# Designing an antibody against a DUF6626 family protein

The surface this binder covers is a patch of helices and adjoining loops on a DUF6626 family protein from Azospirillum, with nonpolar and charged side chains lying close together. The binder is an antibody Fv made of a heavy chain (HC) and a light chain (LC). All structures and binding outcomes here are computed, and none has been checked by experiment.

Target: MIAVKTYNILLNVGVCSTQAEFSRNWLGASDRYFSFLLATGRDPHMTALMGLAARLERLTDHLSIDTRFTKQAQIFSNLVDEMWDHMRARAVATTPKRRGGKSTQDALPAARPRSAACTTA

Starting design: VH: EVQLVQSGAELKKPGESLKISCKASGYSFTSLIIVWVRQMPGEGLEWMGSILFGDDLKRYSLSFEGRVTFSVDKSTTTAYLQWSSLKVSDSAIYYCARGIQHGPFETESSPWGQGTLVTVSS VL: DIVMTQSPSSLSASVGDRVTITCRASQSVSKYLNWYQQKPGKAPKVLIYAADKLQSGIPSRFSGSGSGSHFTLTISSLQPEDFATYYCQESHLLLRSTFGQGTKVEIK

The predicted pose of the binder on its target:
Amino acid sequence: MIAVKTYNILLNVGVCSTQAEFSRNWLGASDRYFSFLLATGRDPHMTALMGLAARLERLTDHLSIDTRFTKQAQIFSNLVDEMWDHMRARAVATTPKRRGGKSTQDALPAARPRSAACTTA
Amino acid sequence: EVQLVQSGAELKKPGESLKISCKASGYSFTSLIIVWVRQMPGEGLEWMGSILFGDDLKRYSLSFEGRVTFSVDKSTTTAYLQWSSLKVSDSAIYYCARGIQHGPFETESSPWGQGTLVTVSS
Amino acid sequence: DIVMTQSPSSLSASVGDRVTITCRASQSVSKYLNWYQQKPGKAPKVLIYAADKLQSGIPSRFSGSGSGSHFTLTISSLQPEDFATYYCQESHLLLRSTFGQGTKVEIK
Repeated sequence: MIAVKTYNILLNVGVCSTQAEFSRNWLGASDRYFSFLLATGRDPHMTALMGLAARLERLTDHLSIDTRFTKQAQIFSNLVDEMWDHMRARAVATTPKRRGGKSTQDALPAARPRSAACTTA
Repeated sequence: EVQLVQSGAELKKPGESLKISCKASGYSFTSLIIVWVRQMPGEGLEWMGSILFGDDLKRYSLSFEGRVTFSVDKSTTTAYLQWSSLKVSDSAIYYCARGIQHGPFETESSPWGQGTLVTVSS
Repeated sequence: DIVMTQSPSSLSASVGDRVTITCRASQSVSKYLNWYQQKPGKAPKVLIYAADKLQSGIPSRFSGSGSGSHFTLTISSLQPEDFATYYCQESHLLLRSTFGQGTKVEIK
């Protein structure tokens, strides 16, 4: 989703022309990677998202002084924020718990209904 | 005053490499766009591609992708156009130009270099 | 890709004539159309940018108009130094530029 919106706006600015180019130059991946993501509905891997966010930040700096692309610069700024939020949420979801303090847990039922006395660790 | 000064005329043989330059005079150009233009003898202006100074962001026209390479040197404010293997059909005048800037500090100037004549003959 | 088509390809005119050159884009370029003048053996120079803005140092007999896909360059009273080739160029995208094929203005 984020990658699709980003791709379409890069086309409209004129810095990207094809899905293969987006895969190589913006996602840092093989020519078919973006078309693979479209076909499977999968998210880009974290390294590709980080690279995309960094490249968009630099482009946004150039666009912000160009009246032709004021709207696109704002949209990209918001997308970069969304990318970092998405990456943070995804990293938490794939990391075994903390510890915050708690041991493991049998897999998923960490959300036991009783809030067990919250013990600070 | 901004000026673009290009390197001198070149006489080359087919298969040779070539790198020509376009030096921006005296100023830092952090958001400068350089446009490369070919003019074949007796023909019109043909966009070859553009490069944004200070970034690896560049676009080639389909006719030139894979045929030429653009690069920049920020410390000397110089842009380069390069062929790895010249053909006779590369014989032309090559211009660099400053892309027109659209912003609150309107275009100060949009100069063109004087052109570099490249002649490729066996 | 955008195709830029100029009309006419050439014209003959006399000093003092009003000259009109048109440029059509195959899709909208908003107001991001520029006009250039090129004399034999010289680099092109900007006359008009953003459809209707006169570049500093260019005589006021040159004017531009239009937006979207249809644009006009007008020379209100042709002077001897105005015999040249004129090009339109779209620049509505960041790193892309497309030139029209040119219009040669010759002395009658």

Numbering runs sequentially along each chain rather than by an antibody scheme. Binder residues carry HC or LC, and all others belong to the target. Each design is compared with its parent, the best design up to that point.

## The flanks of the site

HC Leu57 rests on Val15 and Trp26, while LC Tyr32 lies against Arg68. Would HC L57V + LC Y32E help or hurt the interaction?

Result: Hurt, and badly, by prediction. The parent stays. The model finds no reliable placement for the binder, so new contacts cannot be read. Losing nonpolar surface on two sides is a plausible cause, but either substitution could be responsible.

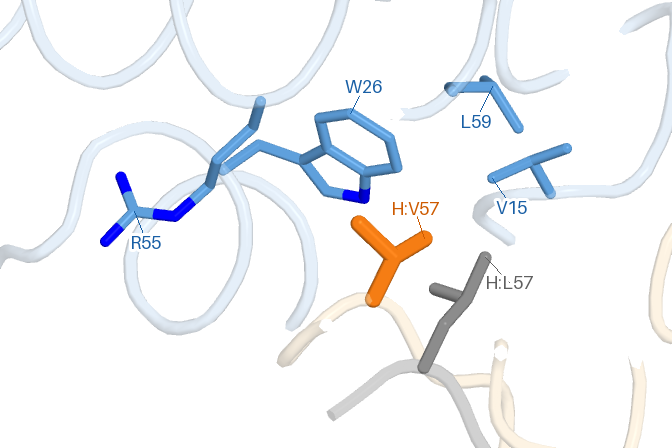
HC L57V near Val15, Trp26, Arg55 and Leu59, with the old side chain gray, the new one orange and target residues blue. Throughout, dashed lines are the polar contacts of just the one model drawn; the text counts only contacts that most of the models share.

## The helix bearing Arg58 and His62

HC Leu52 touches His62, and HC Asp55 forms a salt bridge with Arg58 and a hydrogen bond to His62. Would HC L52D + HC D55N be worth keeping?

Result: No, predicted binding declines steeply, and the pair is dropped. Again no trustworthy arrangement emerges. Burying a carboxylate where leucine sat may be costly, though that effect cannot be separated from the change at HC 55.

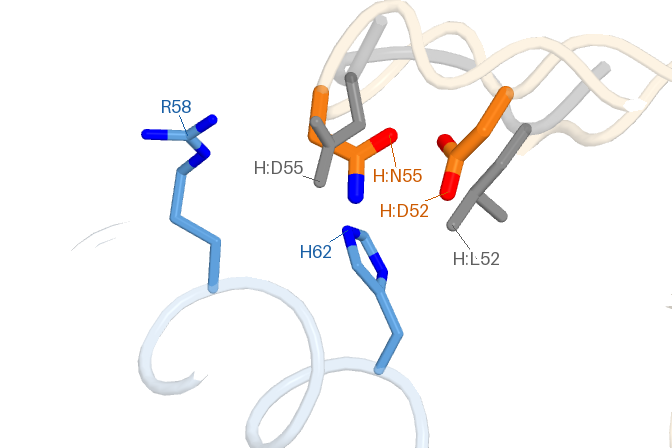
HC L52D + HC D55N beside Arg58 and His62.

## Around Ile65 and the Arg68 loop

HC His102 makes a backbone-to-backbone hydrogen bond with Thr67 and leans on Arg68. What would you expect HC H102Y to do to binding?

Result: Strengthen it, according to the model, and this design becomes the parent. Tyrosine keeps both contacts, so no new partner explains the gain. Its larger ring may simply cover the arginine better.

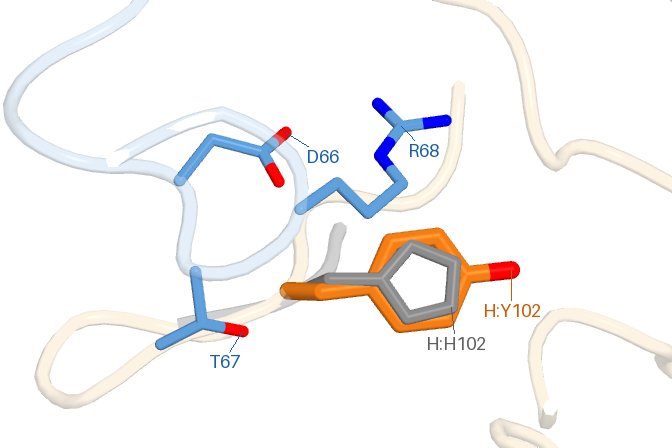
HC H102Y with Asp66, Thr67 and Arg68.

HC Ser31 only grazes His62, and the backbone of LC Ser91 hydrogen-bonds to Arg68. How would HC S31R + LC S91G change engagement with the target?

Result: Predicted engagement is essentially unchanged, so the parent remains. HC Arg31 reaches His62 and Ile65 without evident benefit. LC Gly91 retains the hydrogen bond, which needs no side chain.

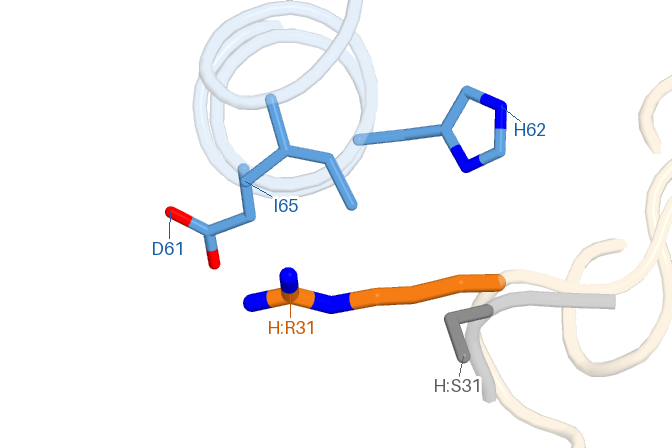
HC S31R near Asp61, His62 and Ile65.

Would LC S91D, at that same backbone contact with Arg68, help or hurt?

Result: Neither, really, in the prediction, and it is not adopted. The bond persists, but aspartate forms no salt bridge. HC Pro104 gains contact with Ile65, while LC Leu93 loses its backbone bond to Arg68. A nearby opposite charge is no guarantee of pairing.

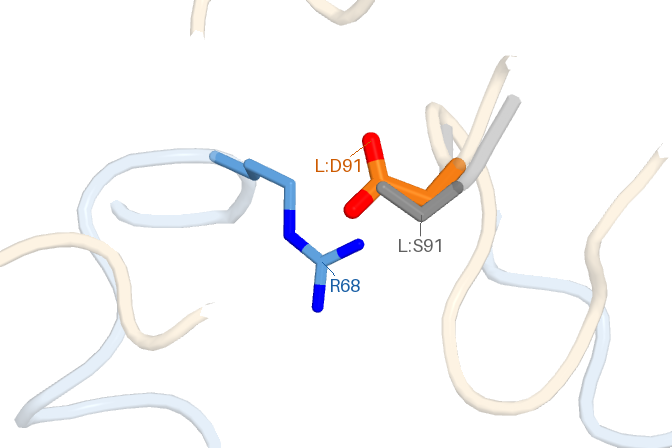
LC S91D beside Arg68.

## The helical face and its nonpolar patch

HC Asp55 lies against Arg58, pairs with its charge and bonds to His62, while HC Pro104 brushes Thr67. Would HC D55M + HC P104D be worth adopting?

Result: Yes, modelled binding improves, and both substitutions carry forward. HC Met55 gives up the polar bonds and spreads across Trp26, Arg55, Arg58 and Leu59. HC Asp104 merely skims Ile65. Burial of the flexible, nonpolar methionine is the likelier explanation, although it is not tested alone.

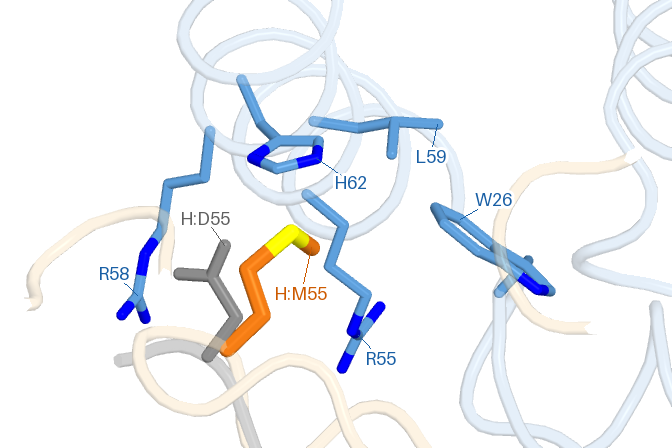
HC D55M among Trp26, Arg55, Arg58, Leu59 and His62.

HC Gly54 bonds to Arg58 through its backbone. LC Leu94 makes a backbone-to-backbone bond with Val13 and nestles among Val13, Val15, Leu63 and Phe69. What do you expect from HC G54E + LC L94F?

Result: Stronger predicted binding, making this the new parent. HC Glu54 keeps the backbone bond, adds a salt bridge to Arg58, and both touches and hydrogen-bonds to His62. LC Phe94 retains leucine's contacts and reaches Leu59. Nearby, LC Arg96 meets Gly14, while HC Leu57 leaves Trp26 and LC Leu95 leaves Val15. Charge pairing and fuller packing could both contribute.

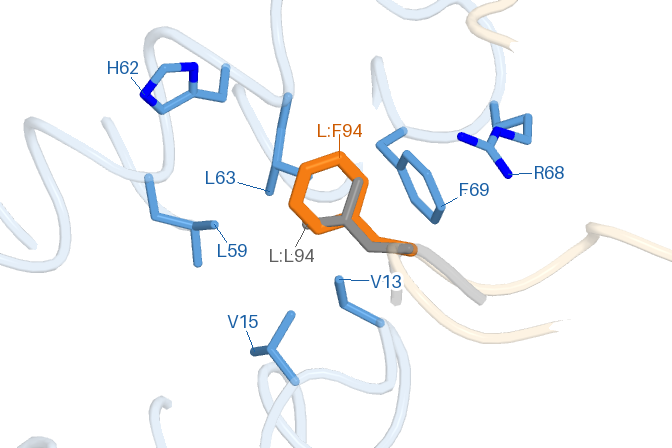
LC L94F with Val13, Val15, Leu59, His62, Leu63, Arg68 and Phe69.

## The rim near His62 and Arg68

HC Ser31 now hydrogen-bonds to His62, and HC Ile100 has slight contact with Arg68. How would HC S31T + HC I100L alter engagement?

Result: It leaves computed engagement about the same, and neither is kept. HC Thr31 trades the hydrogen bond for contact with Ile65, while HC Leu100 only brushes Asp66 and Arg68. Both positions seem peripheral.

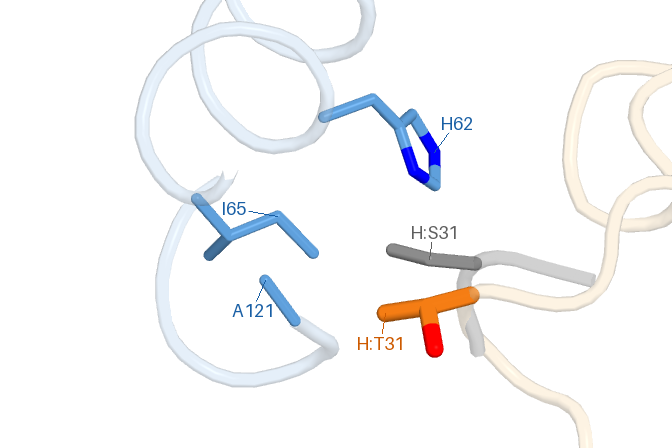
HC S31T with His62, Ile65 and Ala121.

## The space beside Arg58 and Leu59

In the current parent, HC Met55 lies against Arg58, Leu59 and His62. Would HC M55F help or hurt?

Result: Hurt, the model predicts, so methionine stays. The ring contacts Trp26, Arg55, Arg58 and Leu59, but HC Glu54 loses its salt bridge and its contacts with His62. The rigid bulk probably unsettles that neighbor.

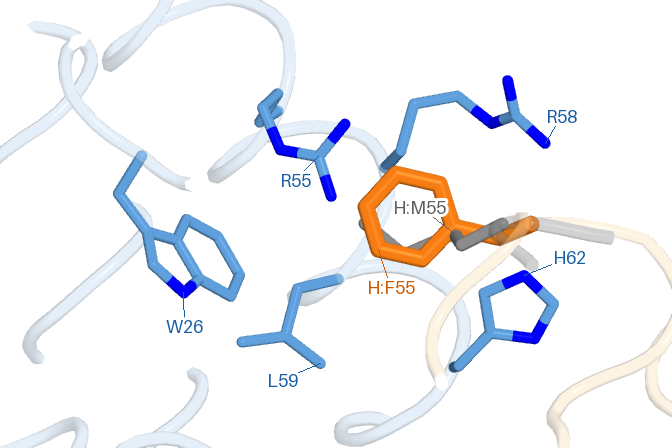
HC M55F among Trp26, Arg55, Arg58, Leu59 and His62.

Would HC M55L, replacing the same methionine, be worth keeping?

Result: Not especially, since predicted binding barely changes, and the parent stands. Leucine packs against Arg55, Arg58 and Leu59 and adds a backbone bond to Arg55. HC Glu54 loses some contacts but keeps its salt bridge, and HC Ser31 loses its bond to His62. An aliphatic side chain seems easier to accommodate here than a ring.

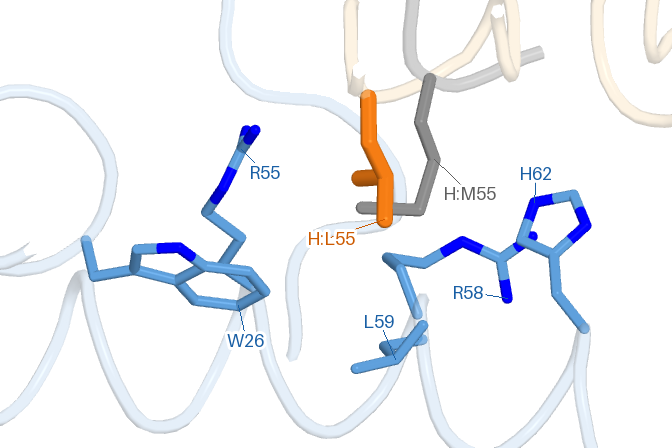
HC M55L among Trp26, Arg55, Arg58, Leu59 and His62.

## The stretch from Asn12 to Val15

HC Leu57 touches Val15. LC Leu93 covers Val13 and Gly14, and its backbone bonds to Arg68. What should HC L57A + LC L93T do to binding?

Result: Weaken it greatly, by prediction, and the pair is discarded. HC Ala57 has no consistent contact, and LC Thr93 only grazes Phe69. The backbone bond from LC Phe94 to Val13 disappears, as do the HC Glu54 bond to His62 and HC Arg59 contact with Val15. Shrinking both leucines probably leaves this stretch poorly covered.

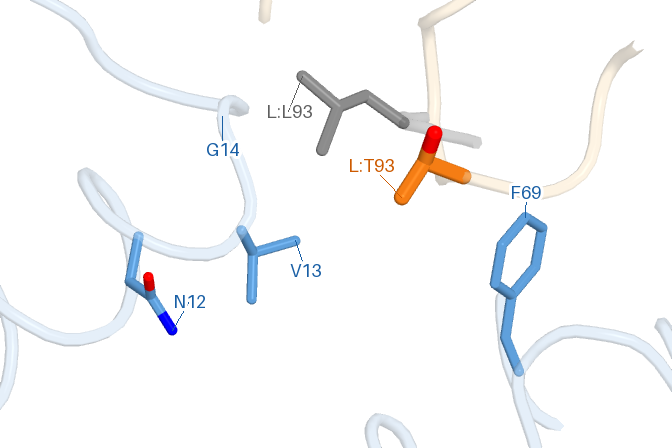
LC L93T near Asn12, Val13, Gly14 and Phe69.

Next to LC Leu93 on Val13 and Gly14, LC Phe94 fills the nonpolar patch as far as Leu59. How would LC L93Y + LC F94L change engagement?

Result: Modelled engagement hardly moves, so the parent is retained. LC Tyr93 keeps the old contacts and adds Asn12, while LC Leu94 loses Leu59 but preserves its bond to Val13. Either the changes offset each other or both positions tolerate several large side chains.

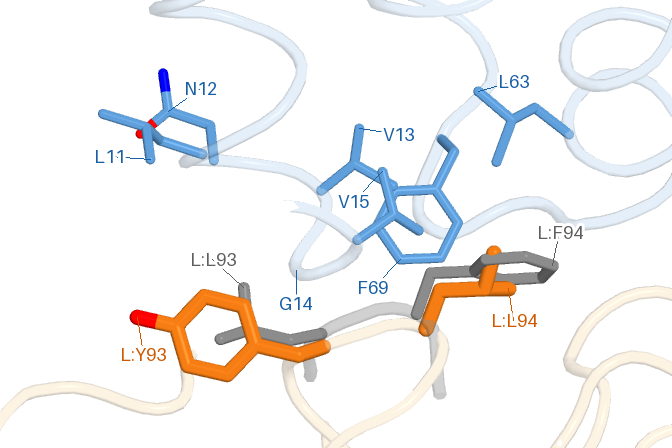
LC L93Y + LC F94L with Leu11, Asn12, Val13, Gly14, Val15, Leu63 and Phe69.

Returning to the leucines on Val15 and on Val13 and Gly14, would HC L57F + LC L93I help or hurt?

Result: Neither, as computed, and the parent continues. HC Phe57 spans Val15 and Trp26. LC Ile93 only skims Val13 and Phe69, and LC Phe94 loses its hold on Val13. Added coverage at HC 57, and a new LC Ser91 hydrogen bond to Arg68, may compensate.

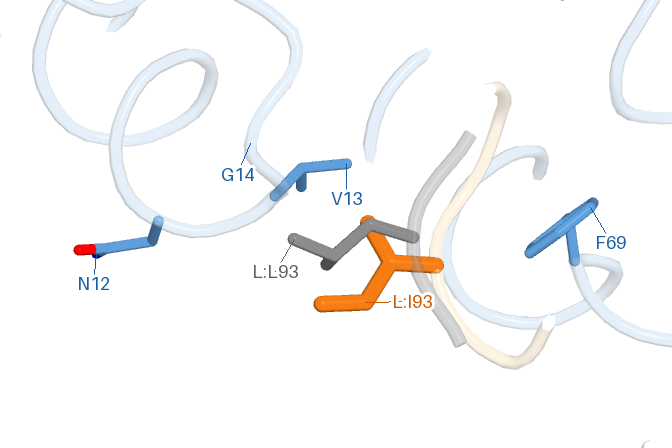
LC L93I near Asn12, Val13, Gly14 and Phe69.

## Val15 and the Thr67 backbone

HC Leu57 sits on Val15, while HC Tyr102 bonds through its backbone to Thr67 and lies against Arg68. Would HC L57V + HC Y102D be worth adopting?

Result: No, predicted binding falls sharply, and both are dropped. HC Val57 touches Trp26 instead of Val15, HC Asp102 makes no lasting contact, and LC Leu93 slips off Val13 and Gly14. Losing the ring may loosen the loop, but the shorter HC 57 could also be responsible.

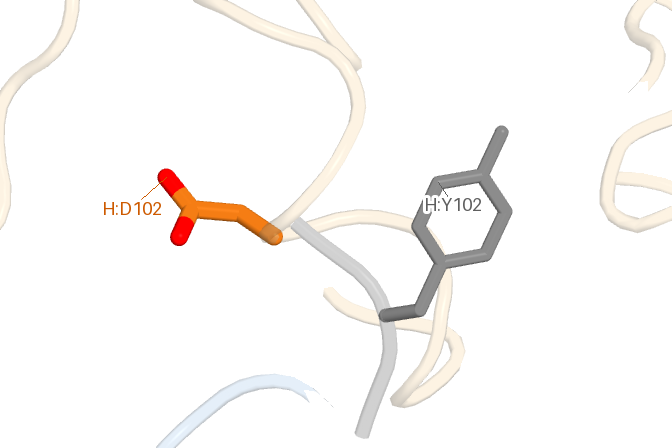
Close-up of HC Y102D.

## What the target wants

The best design carries HC G54E + HC D55M + HC P104D + HC H102Y + LC L94F. Its modelled interface is confident, and it is predicted to bind far better than the starting design.

Final design: VH: EVQLVQSGAELKKPGESLKISCKASGYSFTSLIIVWVRQMPGEGLEWMGSILFEMDLKRYSLSFEGRVTFSVDKSTTTAYLQWSSLKVSDSAIYYCARGIQYGDFETESSPWGQGTLVTVSS VL: DIVMTQSPSSLSASVGDRVTITCRASQSVSKYLNWYQQKPGKAPKVLIYAADKLQSGIPSRFSGSGSGSHFTLTISSLQPEDFATYYCQESHLFLRSTFGQGTKVEIK

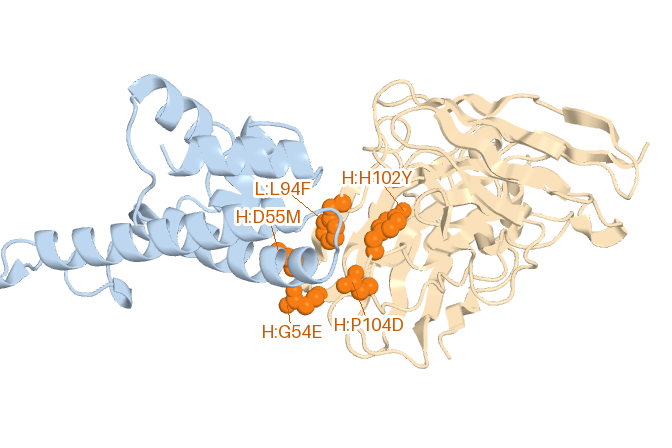
The final complex, with the target pale blue, the binder pale orange and side chains that differ from the start as orange spheres.

On the helical face, the predictions favor glutamate at HC 54 to engage Arg58 and His62, with methionine or leucine at HC 55 against Leu59. They favor tyrosine at HC 102 over Arg68, and a large nonpolar side chain at LC 94 among Val13, Val15, Leu63 and Phe69. Bulky residues at HC 57 and LC 93 appear to suit the stretch from Val13 to Val15. HC Arg59, which bonds to Ser17 and pairs with Glu21, also supports the modelled interface but is never varied. HC 31, HC 100 and LC 91 tolerate the substitutions tried.

The predictions argue against phenylalanine at HC 55. They also disfavor shortening HC 57, placing threonine at LC 93, and putting acids in place of the packing residues at HC 52, HC 102 or LC 32, although each of these is seen only alongside another substitution.